# Fitting a small helical binder to a Streptomyces protein

A leucine, flanked by a glutamate and an aspartate, offered a greasy foothold on an acidic stretch of our target, a CATRA-associated small protein domain-containing protein from Streptomyces.

Target sequence: MNDDRWARAAEDALTVLELLPDMEATPQEWARVEQLLATAVETAADRRDAEALTAAIREVKDLTGAYHGPARLPEQPPQPPGPPVLDRIPKLVQKIGRLLPGSDA

Starting binder, 63 residues: MSEFEELLELLDEYLKKGISPKDQKYIAKRLMKLTDEIKDPKLVRELIRRYKKAKKKYKKKQQ

Computed backbone of the complex, before any changes:
Amino acid sequence: MNDDRWARAAEDALTVLELLPDMEATPQEWARVEQLLATAVETAADRRDAEALTAAIREVKDLTGAYHGPARLPEQPPQPPGPPVLDRIPKLVQKIGRLLPGSDA
Amino acid sequence: MSEFEELLELLDEYLKKGISPKDQKYIAKRLMKLTDEIKDPKLVRELIRRYKKAKKKYKKKQQ
């Protein structure tokens, strides 16, 4: 496994996870984010699969980012994440942070 | 001026003054977008450290 690629993916994931509490999205987008965190992100972290982690985090960014894409979205008020997302974030931050090279340094 | 340089300058100012919740939403969206533009996540992570510190400064000064 290439530790440099994993480290880059993991650092990007930690950045996104730390920003999520301050992002706004529709309730439907937060539901998808929860699914991604619970499945794709956690599985990629467990397998140390840098490409899978990068892809999962990219989808999270697309759902919550400043762009929301040029796609036509329903007029739904954006809101902060709810407890299902907020509860997962610190657990994933801890899990992924422990997998970074030099976590004791 | 690039987006990275603009955000760095803004965050340096926020480190002195704190960053209000309204500005937090604005800056978080820009930081999230920057993660797509910058290939070195360590650079963005450094901005995140400043952002979190600016948030903490605001809480100490809350009115």

Every structure and outcome here came from computation, and none from experiment.

That leucine was the target's Leu19, and the binder met it with Leu31 and Met32 from helix 2 and Ile48 and Tyr51 from helix 3. Around it, binder lysines and an arginine paired with the target's Glu11, Glu18, Asp22 and Glu24. Throughout, the mutated residues are the binder's, and the partners they touch are the target's.

## 1. Thr35, Leu43 and Arg49

We begin with Thr35 to Ser, Leu43 to Lys and Arg49 to Lys. Only Thr35 had a steady partner, hydrogen bonding to target Lys61.

The sequence containing these mutations was predicted to bind more tightly and became the best design so far. Serine kept the hydrogen bond, and neither lysine made steady contact. Binder Arg45 gained a hydrogen bond to target Thr15, but no single mutation could be credited.

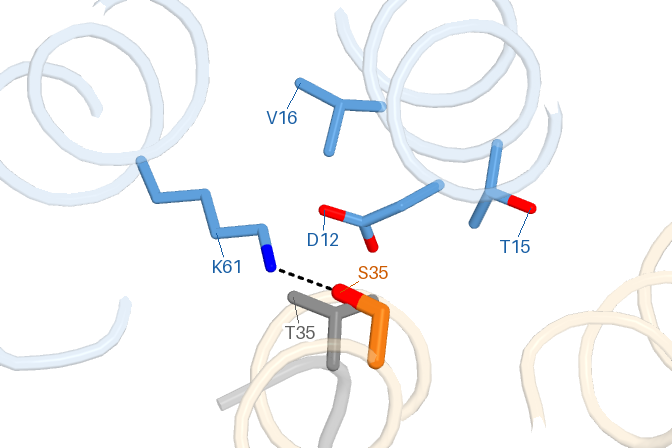
Thr35 to Ser near target Asp12, Thr15, Val16 and Lys61, with the old side chain gray, the new one orange and target residues blue. Dashes in these pictures mark polar contacts in a single prediction; the text goes by what most predictions agree on, which may be fewer bonds.

## 2. Lys29, Leu31, Arg45 and Lys55

Next came Lys29 to Met, Leu31 to Met, Arg45 to Gln and Lys55 to His. Lys29 had rested against Met23, and Leu31 against Leu19. Arg45 had touched Glu11, Leu14 and Thr15 and paired with Glu18, while Lys55 paired with Asp22.

This mutant was expected to bind far worse, and no reliable placement emerged. Removing two positive charges opposite an acidic surface was a plausible cause.

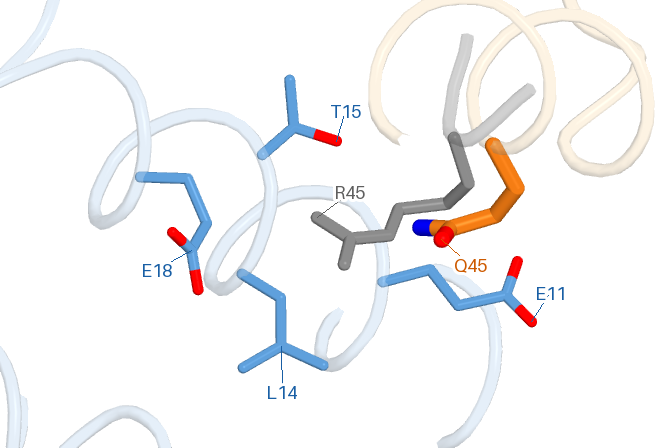
Arg45 to Gln beside target Glu11, Leu14, Thr15 and Glu18.

## 3. Met32, Lys33, Lys39 and Val44

This mutant combined Met32 to Arg, Lys33 to Ser, Lys39 to Gln and Val44 to Ile. Met32 had nestled against Val16, Leu19, Met23 and Ala66, and Lys33 against Ala66 and Tyr67. Lys39's backbone bonded to Arg8, and Val44 grazed Thr15.

So how did it fare? The prediction was weaker binding. Arg32 hydrogen bonded to Lys61 and Thr64 but abandoned Val16 and Leu19, and Ser33 lost contact. A charged group probably suited that greasy patch poorly.

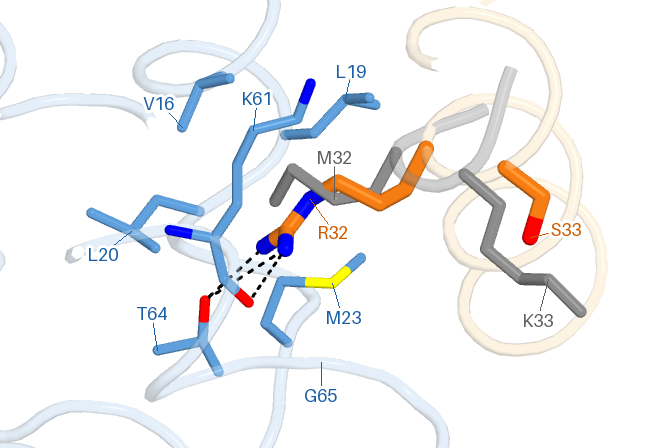
Met32 to Arg and Lys33 to Ser near target Val16, Leu19, Met23, Lys61 and Thr64.

## 4. Ala28, Lys39 and Lys52

Here we had Ala28 to Asn, Lys39 to Trp and Lys52 to His. Ala28 had sat against Asp22, Lys39 had bonded to Arg8, and Lys52 had formed a salt bridge with Glu18.

The sequence was predicted to bind much more loosely. Asn28 found Leu19's backbone and Trp39 leaned on Arg8, but His52 hardly reached Glu18. Histidine, shorter and mostly neutral, may have been a poor substitute for lysine.

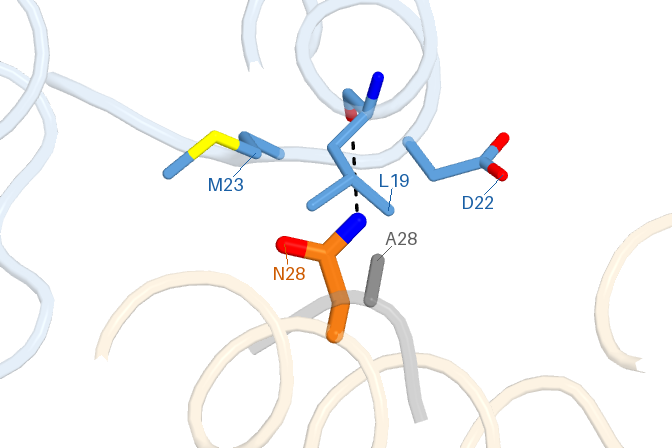
Ala28 to Asn beside target Leu19, Asp22 and Met23.

## 5. Ala28 and Arg45

Ala28 to Trp was paired with Arg45 to Asn. The alanine had lain close to Asp22, and the arginine had spanned Glu11 to Glu18.

This variant probably bound far worse, going by the model, which found no convincing arrangement. Tryptophan may have crowded a tight spot, while asparagine lacked arginine's reach.

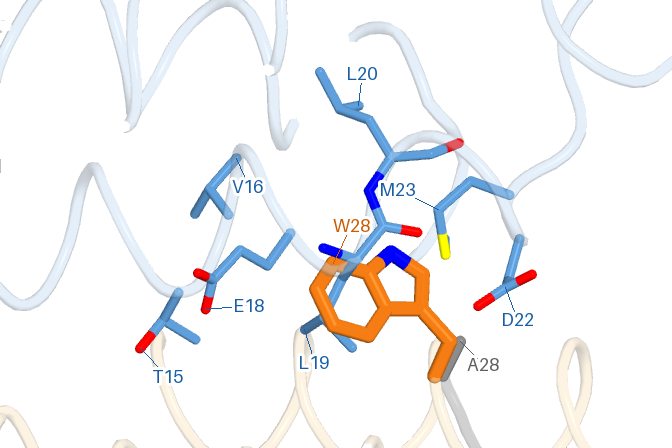
Ala28 to Trp, laid onto the earlier design's pose, near target Glu18, Leu19, Asp22 and Met23.

## 6. Leu31, Val44 and Lys55

Now take Leu31 to Val, Val44 to Leu and Lys55 to Asn. Their respective partners had been Leu19, Thr15 (faintly) and Asp22.

Here's how that went: predicted binding fell sharply. Val31 still touched Leu19, Leu44 made no lasting contact, and Asn55 only brushed Asp22. The lost salt bridge was a likely contributor, along with binder Arg45 slipping off Leu14 and Thr15.

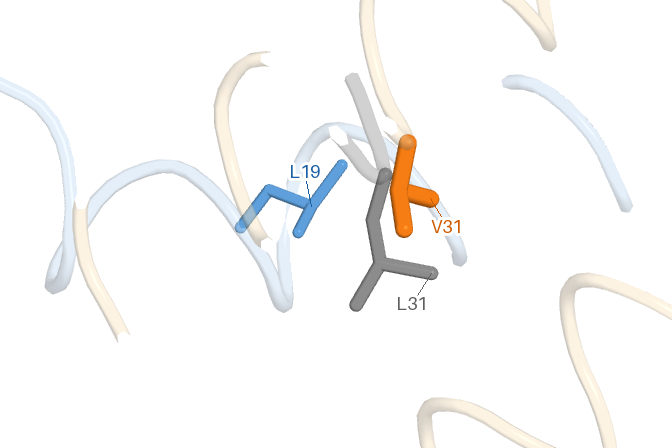
Leu31 to Val beside target Leu19.

## 7. Leu31 and Arg45

Leu31 to Ser and Arg45 to Ala shortened two side chains, one that had covered Leu19 and one that had met Glu11, Leu14, Thr15 and Glu18.

The sequence containing both was computed to bind far more loosely. Ser31 remained against Leu19, but Ala45 held nothing steadily. Both changes presumably left less of the target's helix covered.

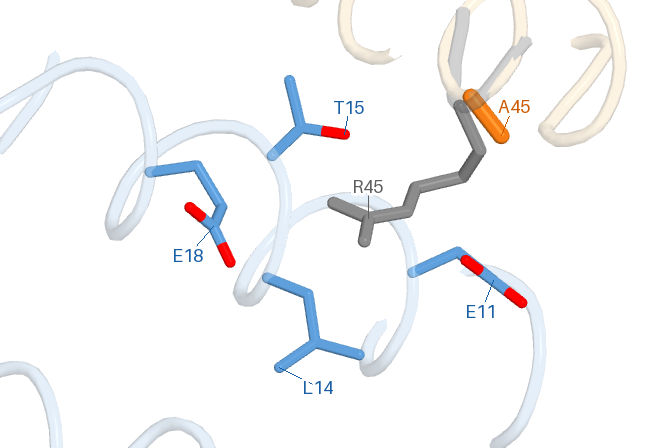
Arg45 to Ala near target Glu11, Leu14, Thr15 and Glu18.

## 8. Arg45 and Lys61

Arg45 to Tyr came with Lys61 to Leu. The arginine had held its salt bridge to Glu18, while the binder's own Lys61 had no steady partner.

This variant was predicted to bind better and became the best design so far. Tyr45 lay against Glu11 and Leu14, giving up the salt bridge and the bond to Thr15. Binder Pro41 gained Asp12, and Lys42's backbone bonded to Glu11. A flat ring apparently suited this surface, though Leu61, still out of contact, could have helped indirectly.

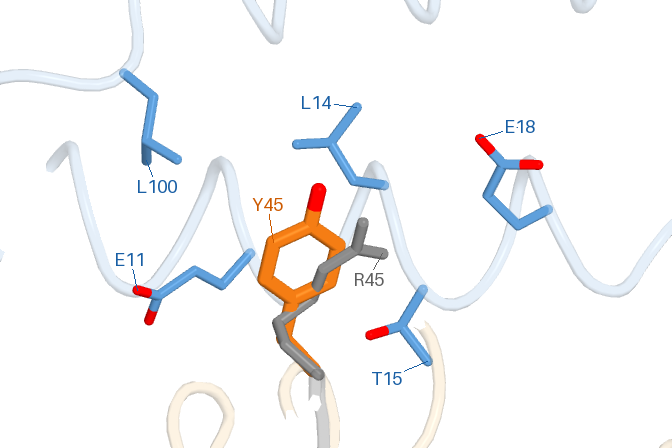
Arg45 to Tyr among target Glu11, Leu14, Thr15, Glu18 and Leu100.

## 9. Asp36, Pro41 and Lys42

We then had Asp36 to Glu, Pro41 to Trp and Lys42 to Glu. Asp36 had skimmed target Lys61, Pro41 had fitted against Arg8, Glu11 and Asp12, and Lys42 had held Glu11.

The verdict was much weaker predicted binding. Trp41 kept only Asp12, Glu42 lost contact, and binder Tyr45 left Leu14. Bulk at 41 and an acid facing Glu11 probably disturbed this end of the interface.

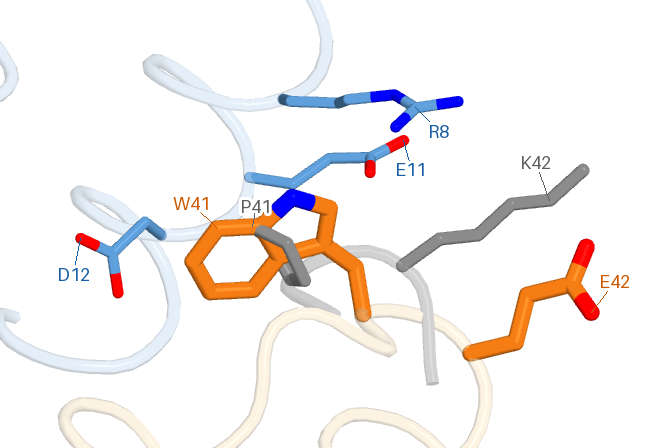
Pro41 to Trp and Lys42 to Glu near target Arg8, Glu11 and Asp12.

## 10. Met32, Ser35, Ile48 and Tyr58

This mutant carried Met32 to Leu, Ser35 to Thr, Ile48 to Ala and Tyr58 to Trp. Met32 had touched Val16, Leu19 and Met23, and Ser35 had bonded to target Lys61. Ile48 had covered Thr15, Glu18 and Leu19, while Tyr58 had no steady partner.

The sequence was predicted to bind more tightly, making it the best design so far. Leu32 met Leu19, Met23 and Lys61, Thr35 kept the hydrogen bond, and Ala48 touched only Thr15. Binder Ala28 now reached Leu19, and Tyr45 reached Leu100. Perhaps the smaller residue at 48 let the helices settle, although it was never tested alone.

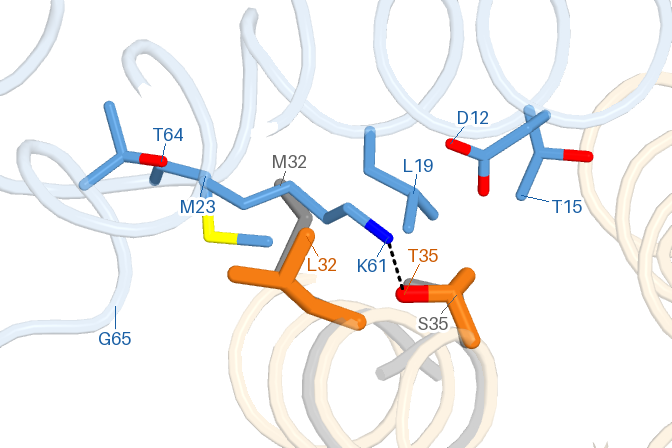
Met32 to Leu and Ser35 to Thr near target Leu19, Met23 and Lys61.

## 11. Leu31, Leu32, Tyr45 and Tyr51

Next were Leu31 to Tyr, Leu32 to Met, Tyr45 to Trp and Tyr51 to Phe. Both leucines and Tyr51 had surrounded Leu19, with Tyr51 also bonding to Asp22. Tyr45 had touched Glu11, Leu14 and Leu100.

The model expected this variant to bind far worse. The binder shifted, Trp45 left both target leucines, and Phe51 had no hydroxyl for Asp22. Binder Asp36 lost its salt bridge to Lys61 and approached the like-charged Asp62. The larger side chains may have pushed the helices out of register.

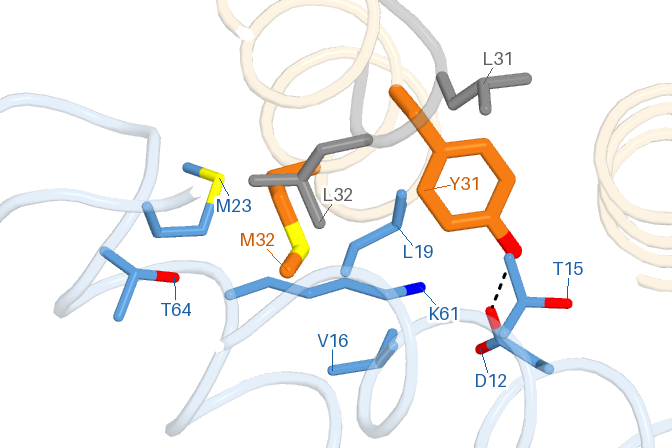
Leu32 to Met and Leu31 to Tyr near target Asp12, Thr15, Val16, Leu19 and Met23.

## 12. Leu31, Asp36 and Ala48

Consider Leu31 to Ile, Asp36 to Asn and Ala48 to Gly. Leu31 had touched Leu19, Asp36 had paired with target Lys61, and Ala48 had rested on Thr15.

Here the prediction was weaker binding. Ile31 kept Leu19, but Asn36 offered only a hydrogen bond, and Gly48 lost Thr15. The missing charge could have mattered, as could glycine's tendency to loosen helices.

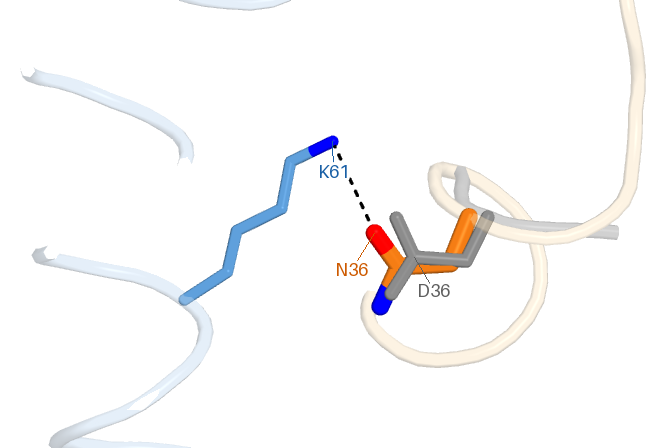
Asp36 to Asn beside target Lys61.

## 13. Leu8, Leu32 and Thr35

Leu8 to Lys accompanied Leu32 to Met and Thr35 to Ser. Leu8 had no steady partner, Leu32 had touched Leu19, Met23 and Lys61, and Thr35 had bonded to that lysine.

The sequence was predicted to bind about as tightly, and the best design so far stayed. Met32 regained Val16, and Ser35 bonded to Asp12 and Lys61, while binder Asp36 lost its salt bridge. Either pair at 32 and 35 seemed acceptable, hinting that mutant 10 owed its gain to position 48 or 58.

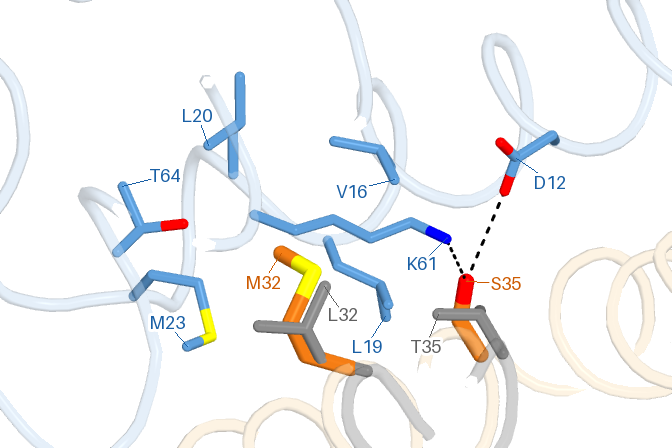
Leu32 to Met and Thr35 to Ser near target Asp12, Val16, Leu19, Met23 and Lys61.

## 14. Lys42 and Tyr45

Lys42 to Asn and Tyr45 to Asn replaced two neighbors of target Glu11. The tyrosine had also touched Leu14 and Leu100.

This variant probably bound far worse, according to the calculation. Asn42 scarcely met Glu11, and Asn45 bonded to Thr15 instead of its old partners. A small amide apparently could not replace the ring's broad contact, though losing the lysine may also have hurt.

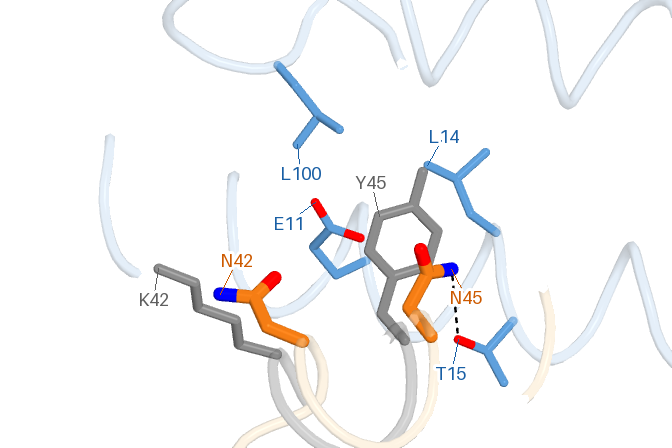
Tyr45 to Asn and Lys42 to Asn near target Glu11, Leu14, Thr15 and Leu100.

## 15. Thr35, Lys42 and Lys55

Then came Thr35 to Asn, Lys42 to Asn and Lys55 to Gly. Thr35 had held target Lys61, Lys42 had held Glu11, and Lys55 had bridged Glu18 and Asp22.

And the result? Predicted binding was far weaker, with the binder docked differently. Asn35 grazed Tyr67, Asn42 bonded to Lys61, and Gly55 lost contact. Removing anchors at both ends of the site probably let the binder move.

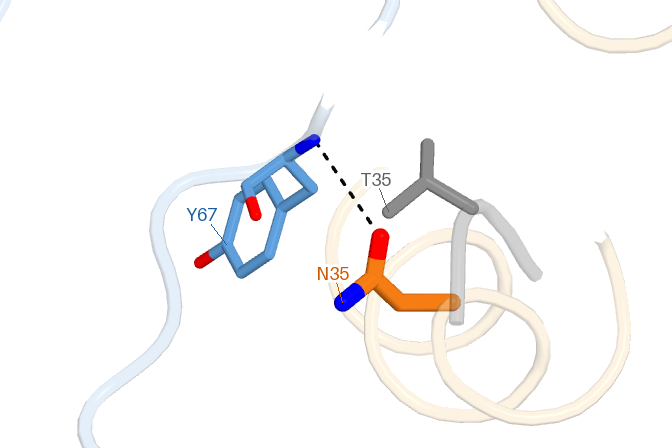
Thr35 to Asn near target Tyr67, with the old binder laid onto the new pose.

## 16. Ala28, Tyr45, Tyr51 and Lys52

This mutant joined Ala28 to His, Tyr45 to Asn, Tyr51 to Pro and Lys52 to Ile. Ala28 and Tyr51 had touched Leu19, Tyr45 had covered Glu11, Leu14 and Leu100, and Lys52 had leaned on Glu18.

The sequence was predicted to bind much more loosely, with no dependable placement. Both interface tyrosines were gone, and proline likely disrupted helix 3.

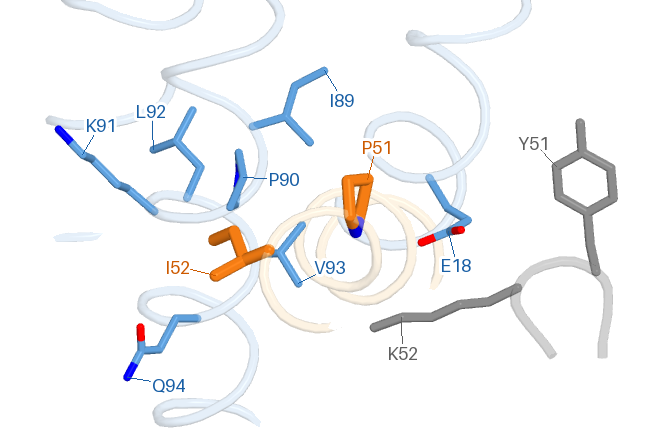
Tyr51 to Pro and Lys52 to Ile, laid onto the earlier design's pose, near target Glu18 and residues Ile89 through Gln94.

## 17. Leu31, Lys39 and Val44

Here the mutations were Leu31 to Phe, Lys39 to Trp and Val44 to Asn. Leu31 had touched Leu19, Lys39's backbone had bonded to Arg8, and Val44 had brushed Thr15.

The variant was expected to bind far worse. Phe31 touched Thr15 and Leu19, Trp39 traded Arg8 for Asp12, and Asn44 still only brushed Thr15. These modest contact changes did not explain so large a drop.

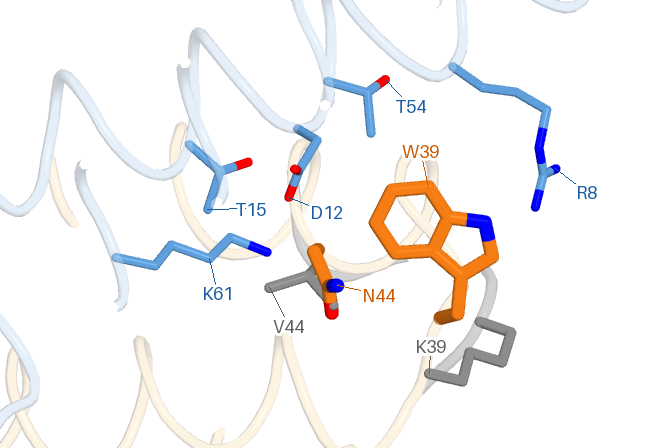
Lys39 to Trp and Val44 to Asn near target Arg8, Asp12 and Thr15.

## What the target wants

The best design overall was mutant 10, which kept the gains of mutants 1 and 8. It was predicted to bind far better than the start, with a confidently modelled interface.

Final binder: MSEFEELLELLDEYLKKGISPKDQKYIAKRLLKLTDEIKDPKKVYELAKRYKKAKKKWKKLQQ

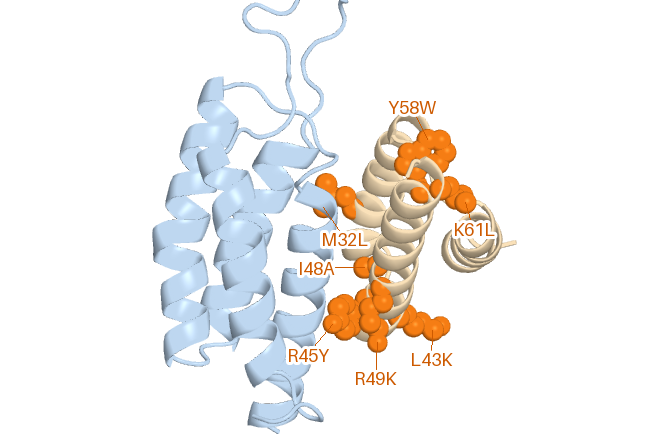
The final complex, with the target pale blue, the binder pale orange and side chains that differ from the start as orange spheres.

The predictions favored a hydrophobic center over target Leu19 and Met23, built from binder Leu31, leucine or methionine at 32, and Tyr51, whose hydroxyl reached Asp22. Alanine suited positions 28 and 48. At 45 they favored tyrosine, lying across target Glu11, Leu14 and Leu100.

Around that center, they favored complementary polar groups: binder Lys52 and Lys55 by Glu18 and Asp22, Lys42 beside Glu11, and serine or threonine at 35 with Asp36 facing target Lys61. Compact Pro41 fitted against Arg8 and Asp12.

The mutations came in groups, so individual blame remained uncertain. Still, the predictions argued against bulk at 28, 39 or 41, replacing Leu31, a charge at 32, a short side chain or tryptophan at 45, losing Lys55, and glycine or proline in the middle of helix 3.